The target is a BON domain-containing protein from Planctopirus: MNRQSECQSERAIASMVPIDLPELTDLVTRRLYGSVRGIRVLRSSTHLLIHGRTDSYYIKQLAQSVLLEYADGVPVINKIRVF

The starting binder is a nanobody, numbered sequentially along the chain, as is the target: QVQLVESGGGSVQAGGSLRLSCAASGSTLSKYDFGWFRQAPGKEREGVAALQTLDGNTYYANSVKGRFTVSLDNAKNTVYLQMNSLKPEDTALYYCAAEDILSTRDLPQNEYQYWGQGTQVTVSA

All structures and binding outcomes here are computed, and none has been tested by experiment.

## Round 1

Y59F, D100L and S103L alter the binder's CDR2 and CDR3 loops. Tyr59 rests against target Arg53 and Phe83, while Asp100 and Ser103 make backbone hydrogen bonds to target Lys79.

This variant is predicted to bind far more weakly than the starting design. It finds no reliable placement, so the cause is unclear, though two new leucines might disturb the shape of CDR3.

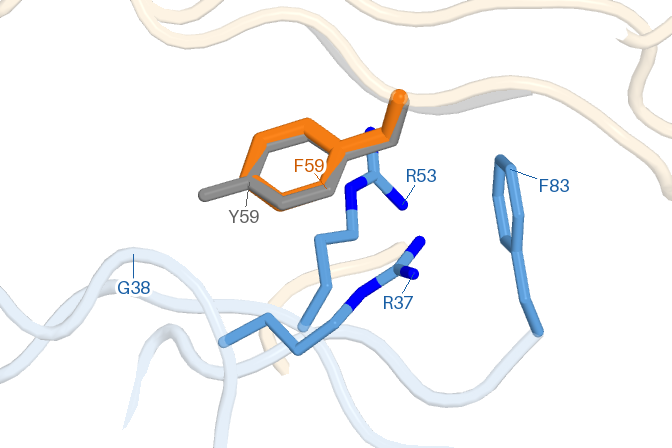
Y59F in an overlay near target Arg53 and Phe83, with the old side chain gray, the new one orange and target residues blue. These views use one predicted model apiece and draw its polar contacts as dashes; a bond that most other predictions lack is treated as absent in the text.

## Round 2

Next come D33H, Q52N and N110L. Asp33, in CDR1, hydrogen-bonds to target His51. Gln52 grazes target Gly38, His51 and Gly52, and Asn110 brushes target Arg81 and Val82.

With these swaps, the predicted hold loosens sharply. No trustworthy complex emerges, and I can't single out a cause.

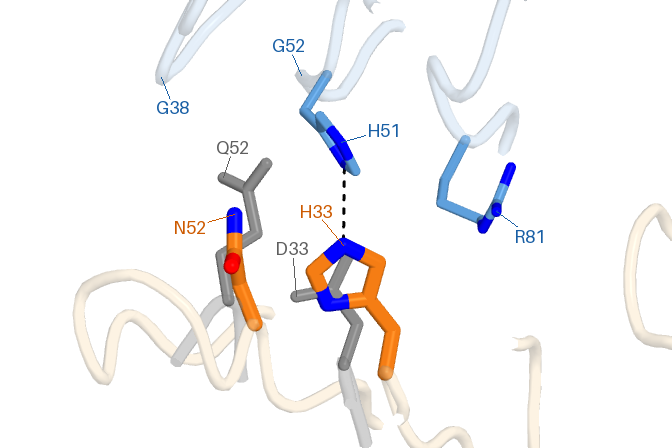
Q52N and D33H near target Gly38, His51 and Gly52.

## Round 3

Y59V shrinks the residue lying against target Arg53 and Phe83, and N110H changes the light contact with target Arg81 and Val82. Y112H replaces a tyrosine that leans on Arg81 and hydrogen-bonds to both arginines.

The set badly impairs predicted binding, and the placement is uncertain. Removing two large rings together may cost too much contact surface.

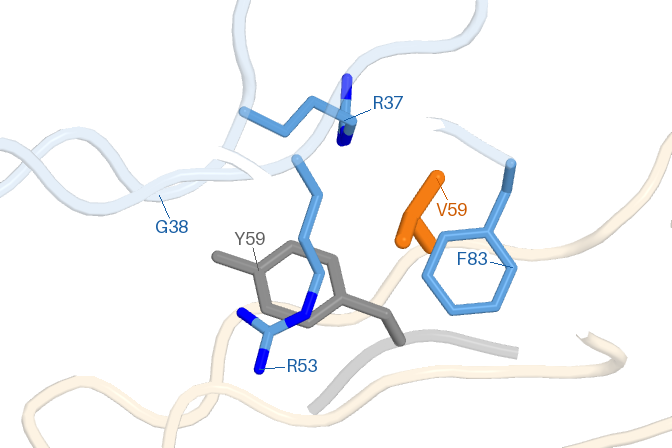
Y59V near target Arg53 and Phe83.

## Round 4

The swaps are N57Y, E99T and R105E. Asn57 in CDR2 only skims target Gly38, Glu99 forms salt bridges with target Lys79 and Arg81, and Arg105 has no steady contact.

Make these three and predicted binding goes up greatly, so this becomes the current lead. The binder's new Tyr57 lies against target Arg53 and Phe83, and its Gln52 now hydrogen-bonds to Arg53 and the Gly52 backbone. In exchange, Tyr59 leaves Arg53, Asp33 loses its hydrogen bond, and Thr99 only brushes Lys79 and Arg81.

An aromatic ring suits the flat faces of arginine and phenylalanine, so I suspect Tyr57, but the swaps aren't separated. Glu105 makes no steady contact, though its charge could suit this basic surface.

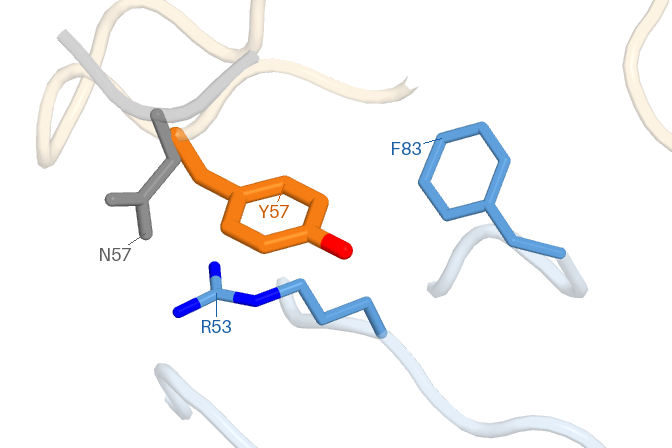
N57Y in an overlay with target Arg53 and Phe83.

## Round 5

D33N changes a residue now just grazing target His51. L102Y enlarges the leucine against target Pro18, and E111D shortens a residue with a backbone hydrogen bond to target Arg81.

This one is probably far looser than the current lead, with no dependable pose predicted. Tyrosine may be too bulky beside Pro18, but that is a guess.

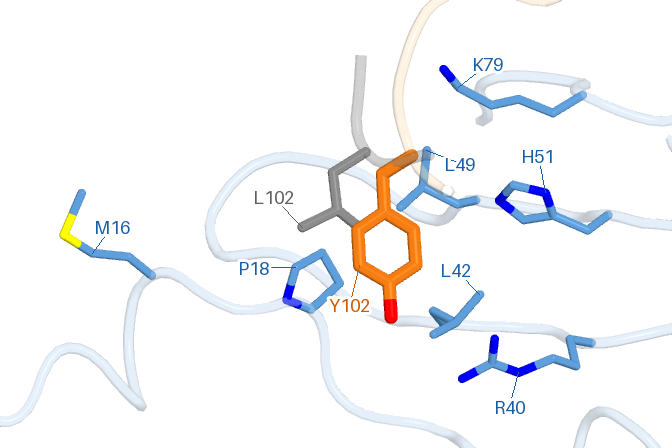
L102Y near target Met16, Pro18 and Leu49.

## Round 6

D33S and T99P replace residues lightly touching target His51 and target Lys79 and Arg81, respectively. T104S removes a methyl group from the threonine against target His47 and Ile77.

The variant falls far below the current lead in predicted binding, and its position is unresolved. Proline could distort CDR3, and serine offers less nonpolar surface.

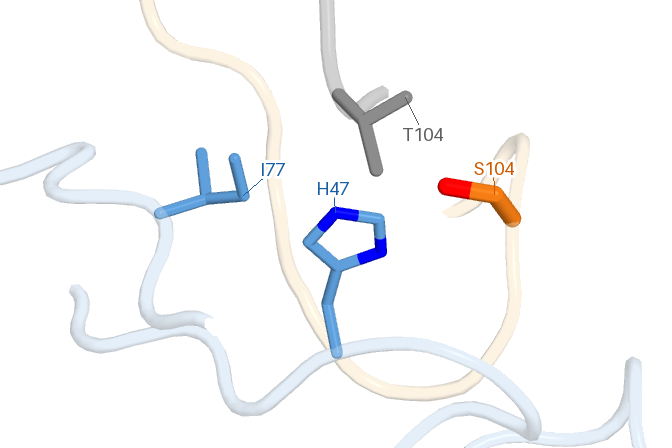
T104S in an overlay near target His47 and Ile77.

## Round 7

Here we have T99E, T104I and E111D, all in CDR3. Thr99 brushes target Lys79 and Arg81, Thr104 sits against target His47 and Ile77, and Glu111 bonds through its backbone to Arg81.

With these in place, the predicted hold tightens, and this becomes the current lead. Glu99 regains both salt bridges and lies along Lys79, Ile104 keeps the threonine's partners, and binder Gln109 picks up target Val82. Asp111 only grazes Arg81, and binder Asp100 and Asn110 lose hydrogen bonds. Restored charge pairing and a greasier side chain beside Ile77 plausibly outweigh those losses.

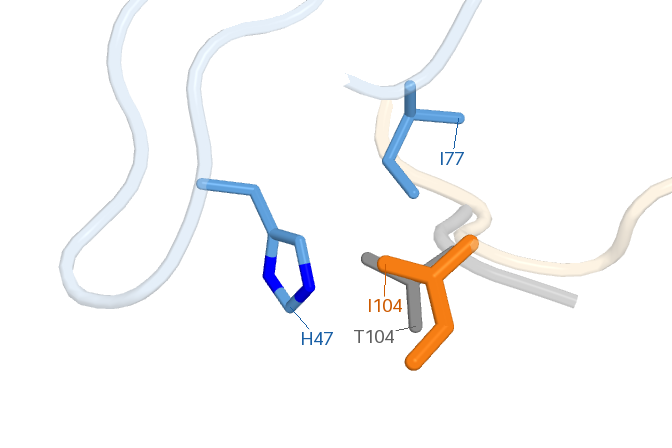
T104I with target His47 and Ile77.

## Round 8

L54N changes a leucine nestled among target Arg40, Leu42 and His51, with a backbone hydrogen bond to Arg40. Y57Q removes the ring against target Arg53 and Phe83, and E99D shortens the acid paired with target Lys79 and Arg81.

The combination severely impairs predicted binding. Asn54 retains only contact with Arg40, Gln57 merely skims target Gly38, and binder Gln52 loses its hydrogen bonds. Asp99 keeps both salt bridges, so the damage more likely lies in CDR2.

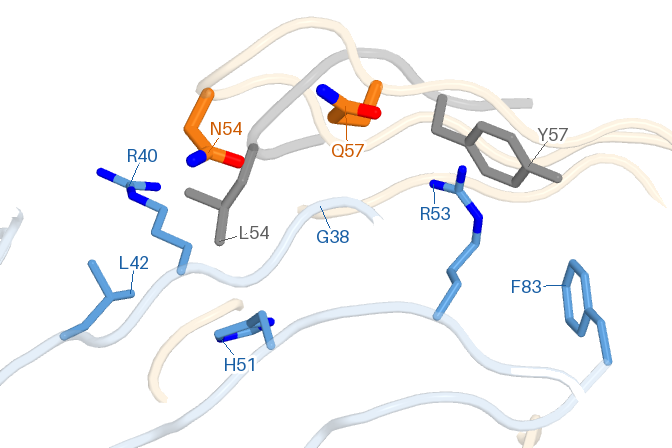
L54N and Y57Q near target Arg40, Leu42, Arg53 and Phe83.

## Round 9

D33Q alters the faint contact with target His51. Y59Q and Y112H replace the tyrosines against target Phe83 and Arg81, respectively.

Predicted binding goes down steeply, with no credible placement. As in round 3, losing both tyrosines may strip away useful surface.

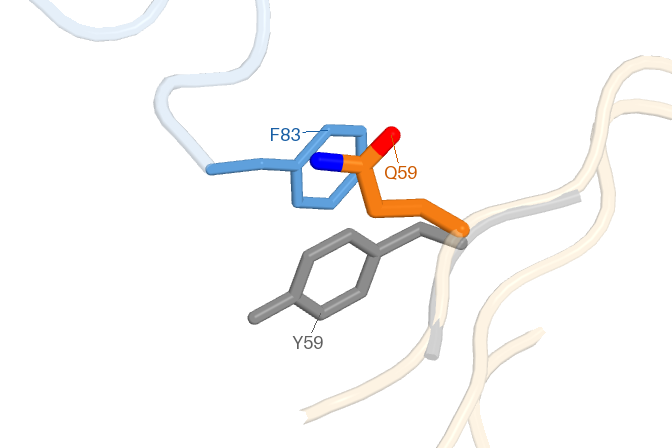
Y59Q in an overlay near target Phe83.

## Round 10

D33G removes the side chain grazing target His51. L54R and Y57R put arginines where leucine meets target Arg40, Leu42 and His51, and where tyrosine meets target Arg53 and Phe83.

This is probably much looser than the current lead, and the prediction settles on no clear complex. Positive charge next to the target's own arginines is a plausible liability.

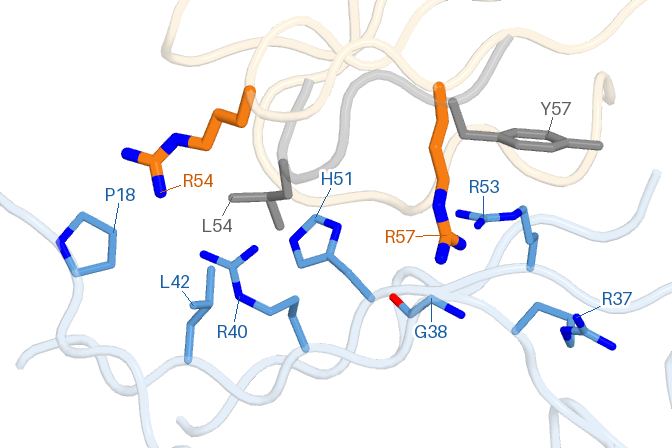
L54R and Y57R in an overlay near target Arg40, Leu42 and Arg53.

## Round 11

Y59F drops the hydroxyl from the ring against target Phe83. E99Q neutralizes the partner of target Lys79 and Arg81, and S103F enlarges a residue whose backbone bonds to Lys79.

The variant is predicted to underperform the current lead by a wide margin. Phe59 and Phe103 preserve the old contacts, while Gln99 trades salt bridges for hydrogen bonds. Lost charge may contribute, but the round 4 design managed with Thr99, so the contacts don't fully explain the drop.

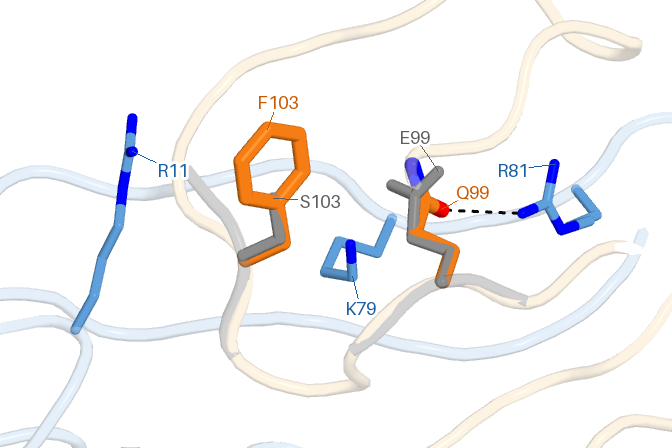
S103F and E99Q in an overlay with target Arg11, Lys79 and Arg81.

## Round 12

The swaps are A50S, Y57E and D100E. Binder Ala50 and Tyr57 both touch target Phe83, the tyrosine also covers target Arg53, and Asp100 brushes target Lys79.

With them, the predicted hold loosens greatly. Ser50 hydrogen-bonds to Arg53 and Glu100 stays peripheral, but Glu57 shifts to target Gly38, and binder Leu54 loses target Arg40 and His51. Despite the nearby arginine, an acid seems a poor substitute for the ring.

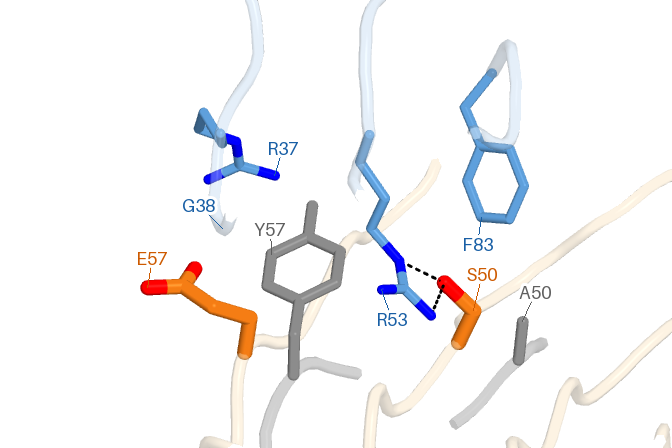
Y57E and A50S near target Gly38, Arg53 and Phe83.

## Round 13

Y59F trims the tyrosine against target Phe83, E99G removes the acid bridging target Lys79 and Arg81, and Y112R replaces the ring on Arg81.

Together they heavily impair predicted binding, leaving no reliable pose. Deleting an acid while adding a base probably suits this positive patch poorly.

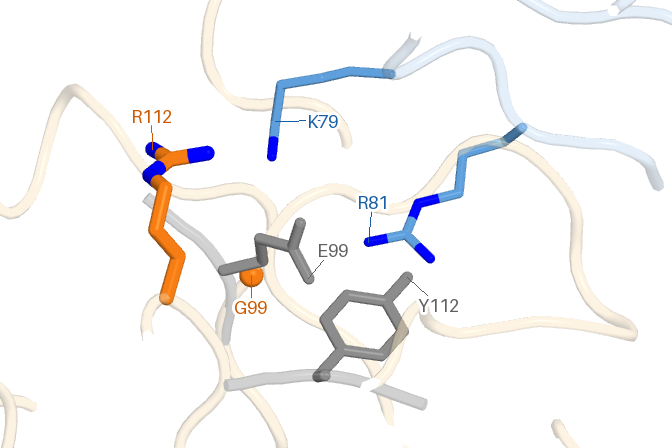
Y112R and E99G in an overlay near target Lys79 and Arg81.

## Round 14

L54R is paired with Y59S and D111A. Leu54 contacts target Arg40, Leu42 and His51, Tyr59 contacts target Phe83, and Asp111 grazes target Arg81.

Predicted binding drops a long way. Arg54 forms a salt bridge with target Asp20, Ser59 hydrogen-bonds to target Arg53, and the Ala111 backbone bonds to Arg81. However, the leucine's contacts are gone, and binder Ala50 and Ser59 are both off Phe83. The new polar links apparently can't replace that packing.

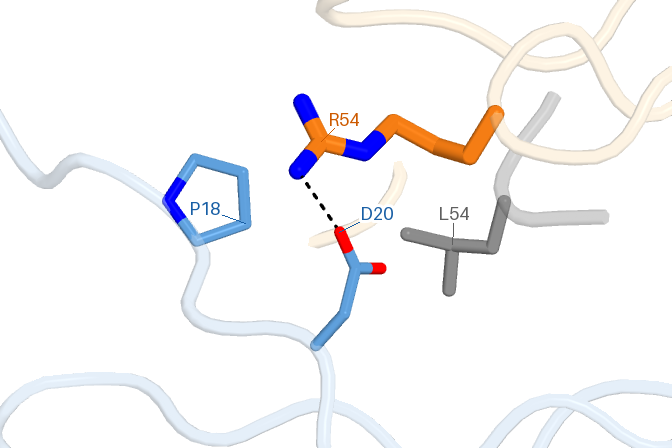
L54R in an overlay with target Pro18 and Asp20.

## Round 15

D33N changes the light contact with target His51. Y57L replaces the ring on target Arg53 and Phe83, and Y112R the ring on target Arg81.

This is probably far weaker than the current lead, with no convincing placement predicted. Leucine lacks a flat face, and Arg112 may repel Arg81, though neither effect is isolated.

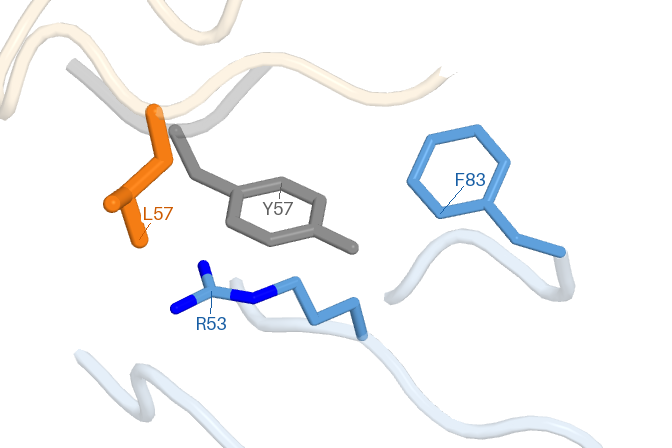
Y57L in an overlay near target Arg53 and Phe83.

## Round 16

A50N, Y57K and Y112M replace the alanine on target Phe83, the tyrosine on target Arg53 and Phe83, and the tyrosine on target Arg81.

The variant trails the current lead badly in predicted binding. Asn50 and Met112 keep their partners, but Lys57 loses Phe83 and only grazes Arg53. Exchanging that ring for a positive charge is my likeliest explanation.

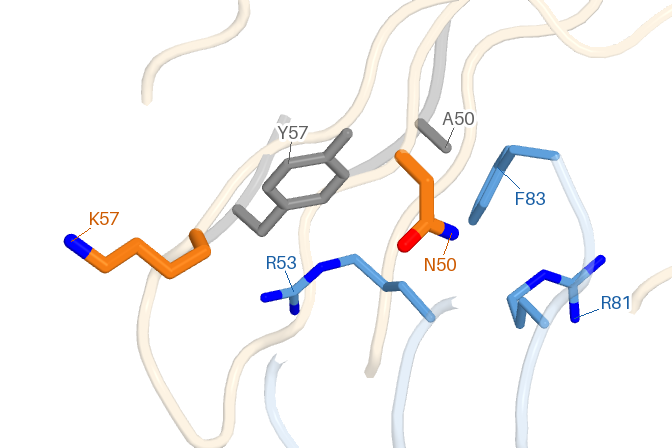
Y57K and A50N near target Arg53, Arg81 and Phe83.

## What this target wants

The best design comes from round 7 and carries N57Y, T104I, R105E and E111D, with Glu99 restored. It has a confidently modelled interface and is predicted to bind far better than the start.

Its sequence is: QVQLVESGGGSVQAGGSLRLSCAASGSTLSKYDFGWFRQAPGKEREGVAALQTLDGYTYYANSVKGRFTVSLDNAKNTVYLQMNSLKPEDTALYYCAAEDILSIEDLPQNDYQYWGQGTQVTVSA

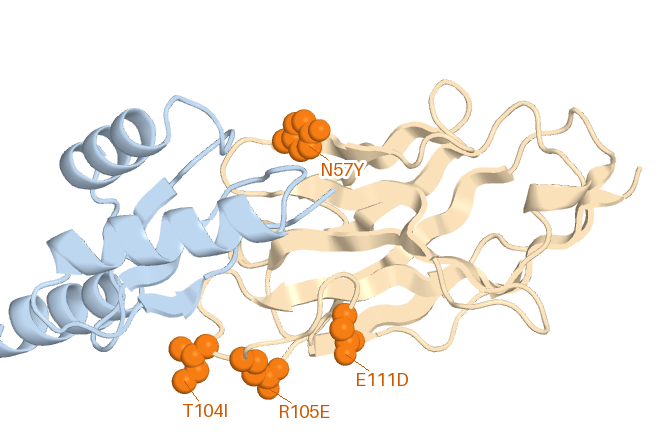
The final complex, with the target pale blue, the binder pale orange and side chains that differ from the start as orange spheres.

Since every round changes three residues, individual preferences remain inferences. In the binder's CDR2, the predictions favor Tyr57 against target Arg53 and Phe83, with Ala50 and Tyr59 also meeting Phe83. Gln52 and Asp55 give Arg53 polar partners, and nonpolar Leu54 covers target Arg40, Leu42 and His51.

In CDR3, they favor an acid at 99 for target Lys79 and Arg81, and Tyr112 against Arg81. Nonpolar side chains suit the rest: Ile101 on target His51, Leu102 on target Pro18, and Ile104 on target His47 and Ile77. Backbone hydrogen bonds from binder positions 54, 101 and 103 help seat the loops.

The predictions argue against adding positive charge near the target's arginines, giving up the interface tyrosines, or trading nonpolar packing for scattered polar contacts.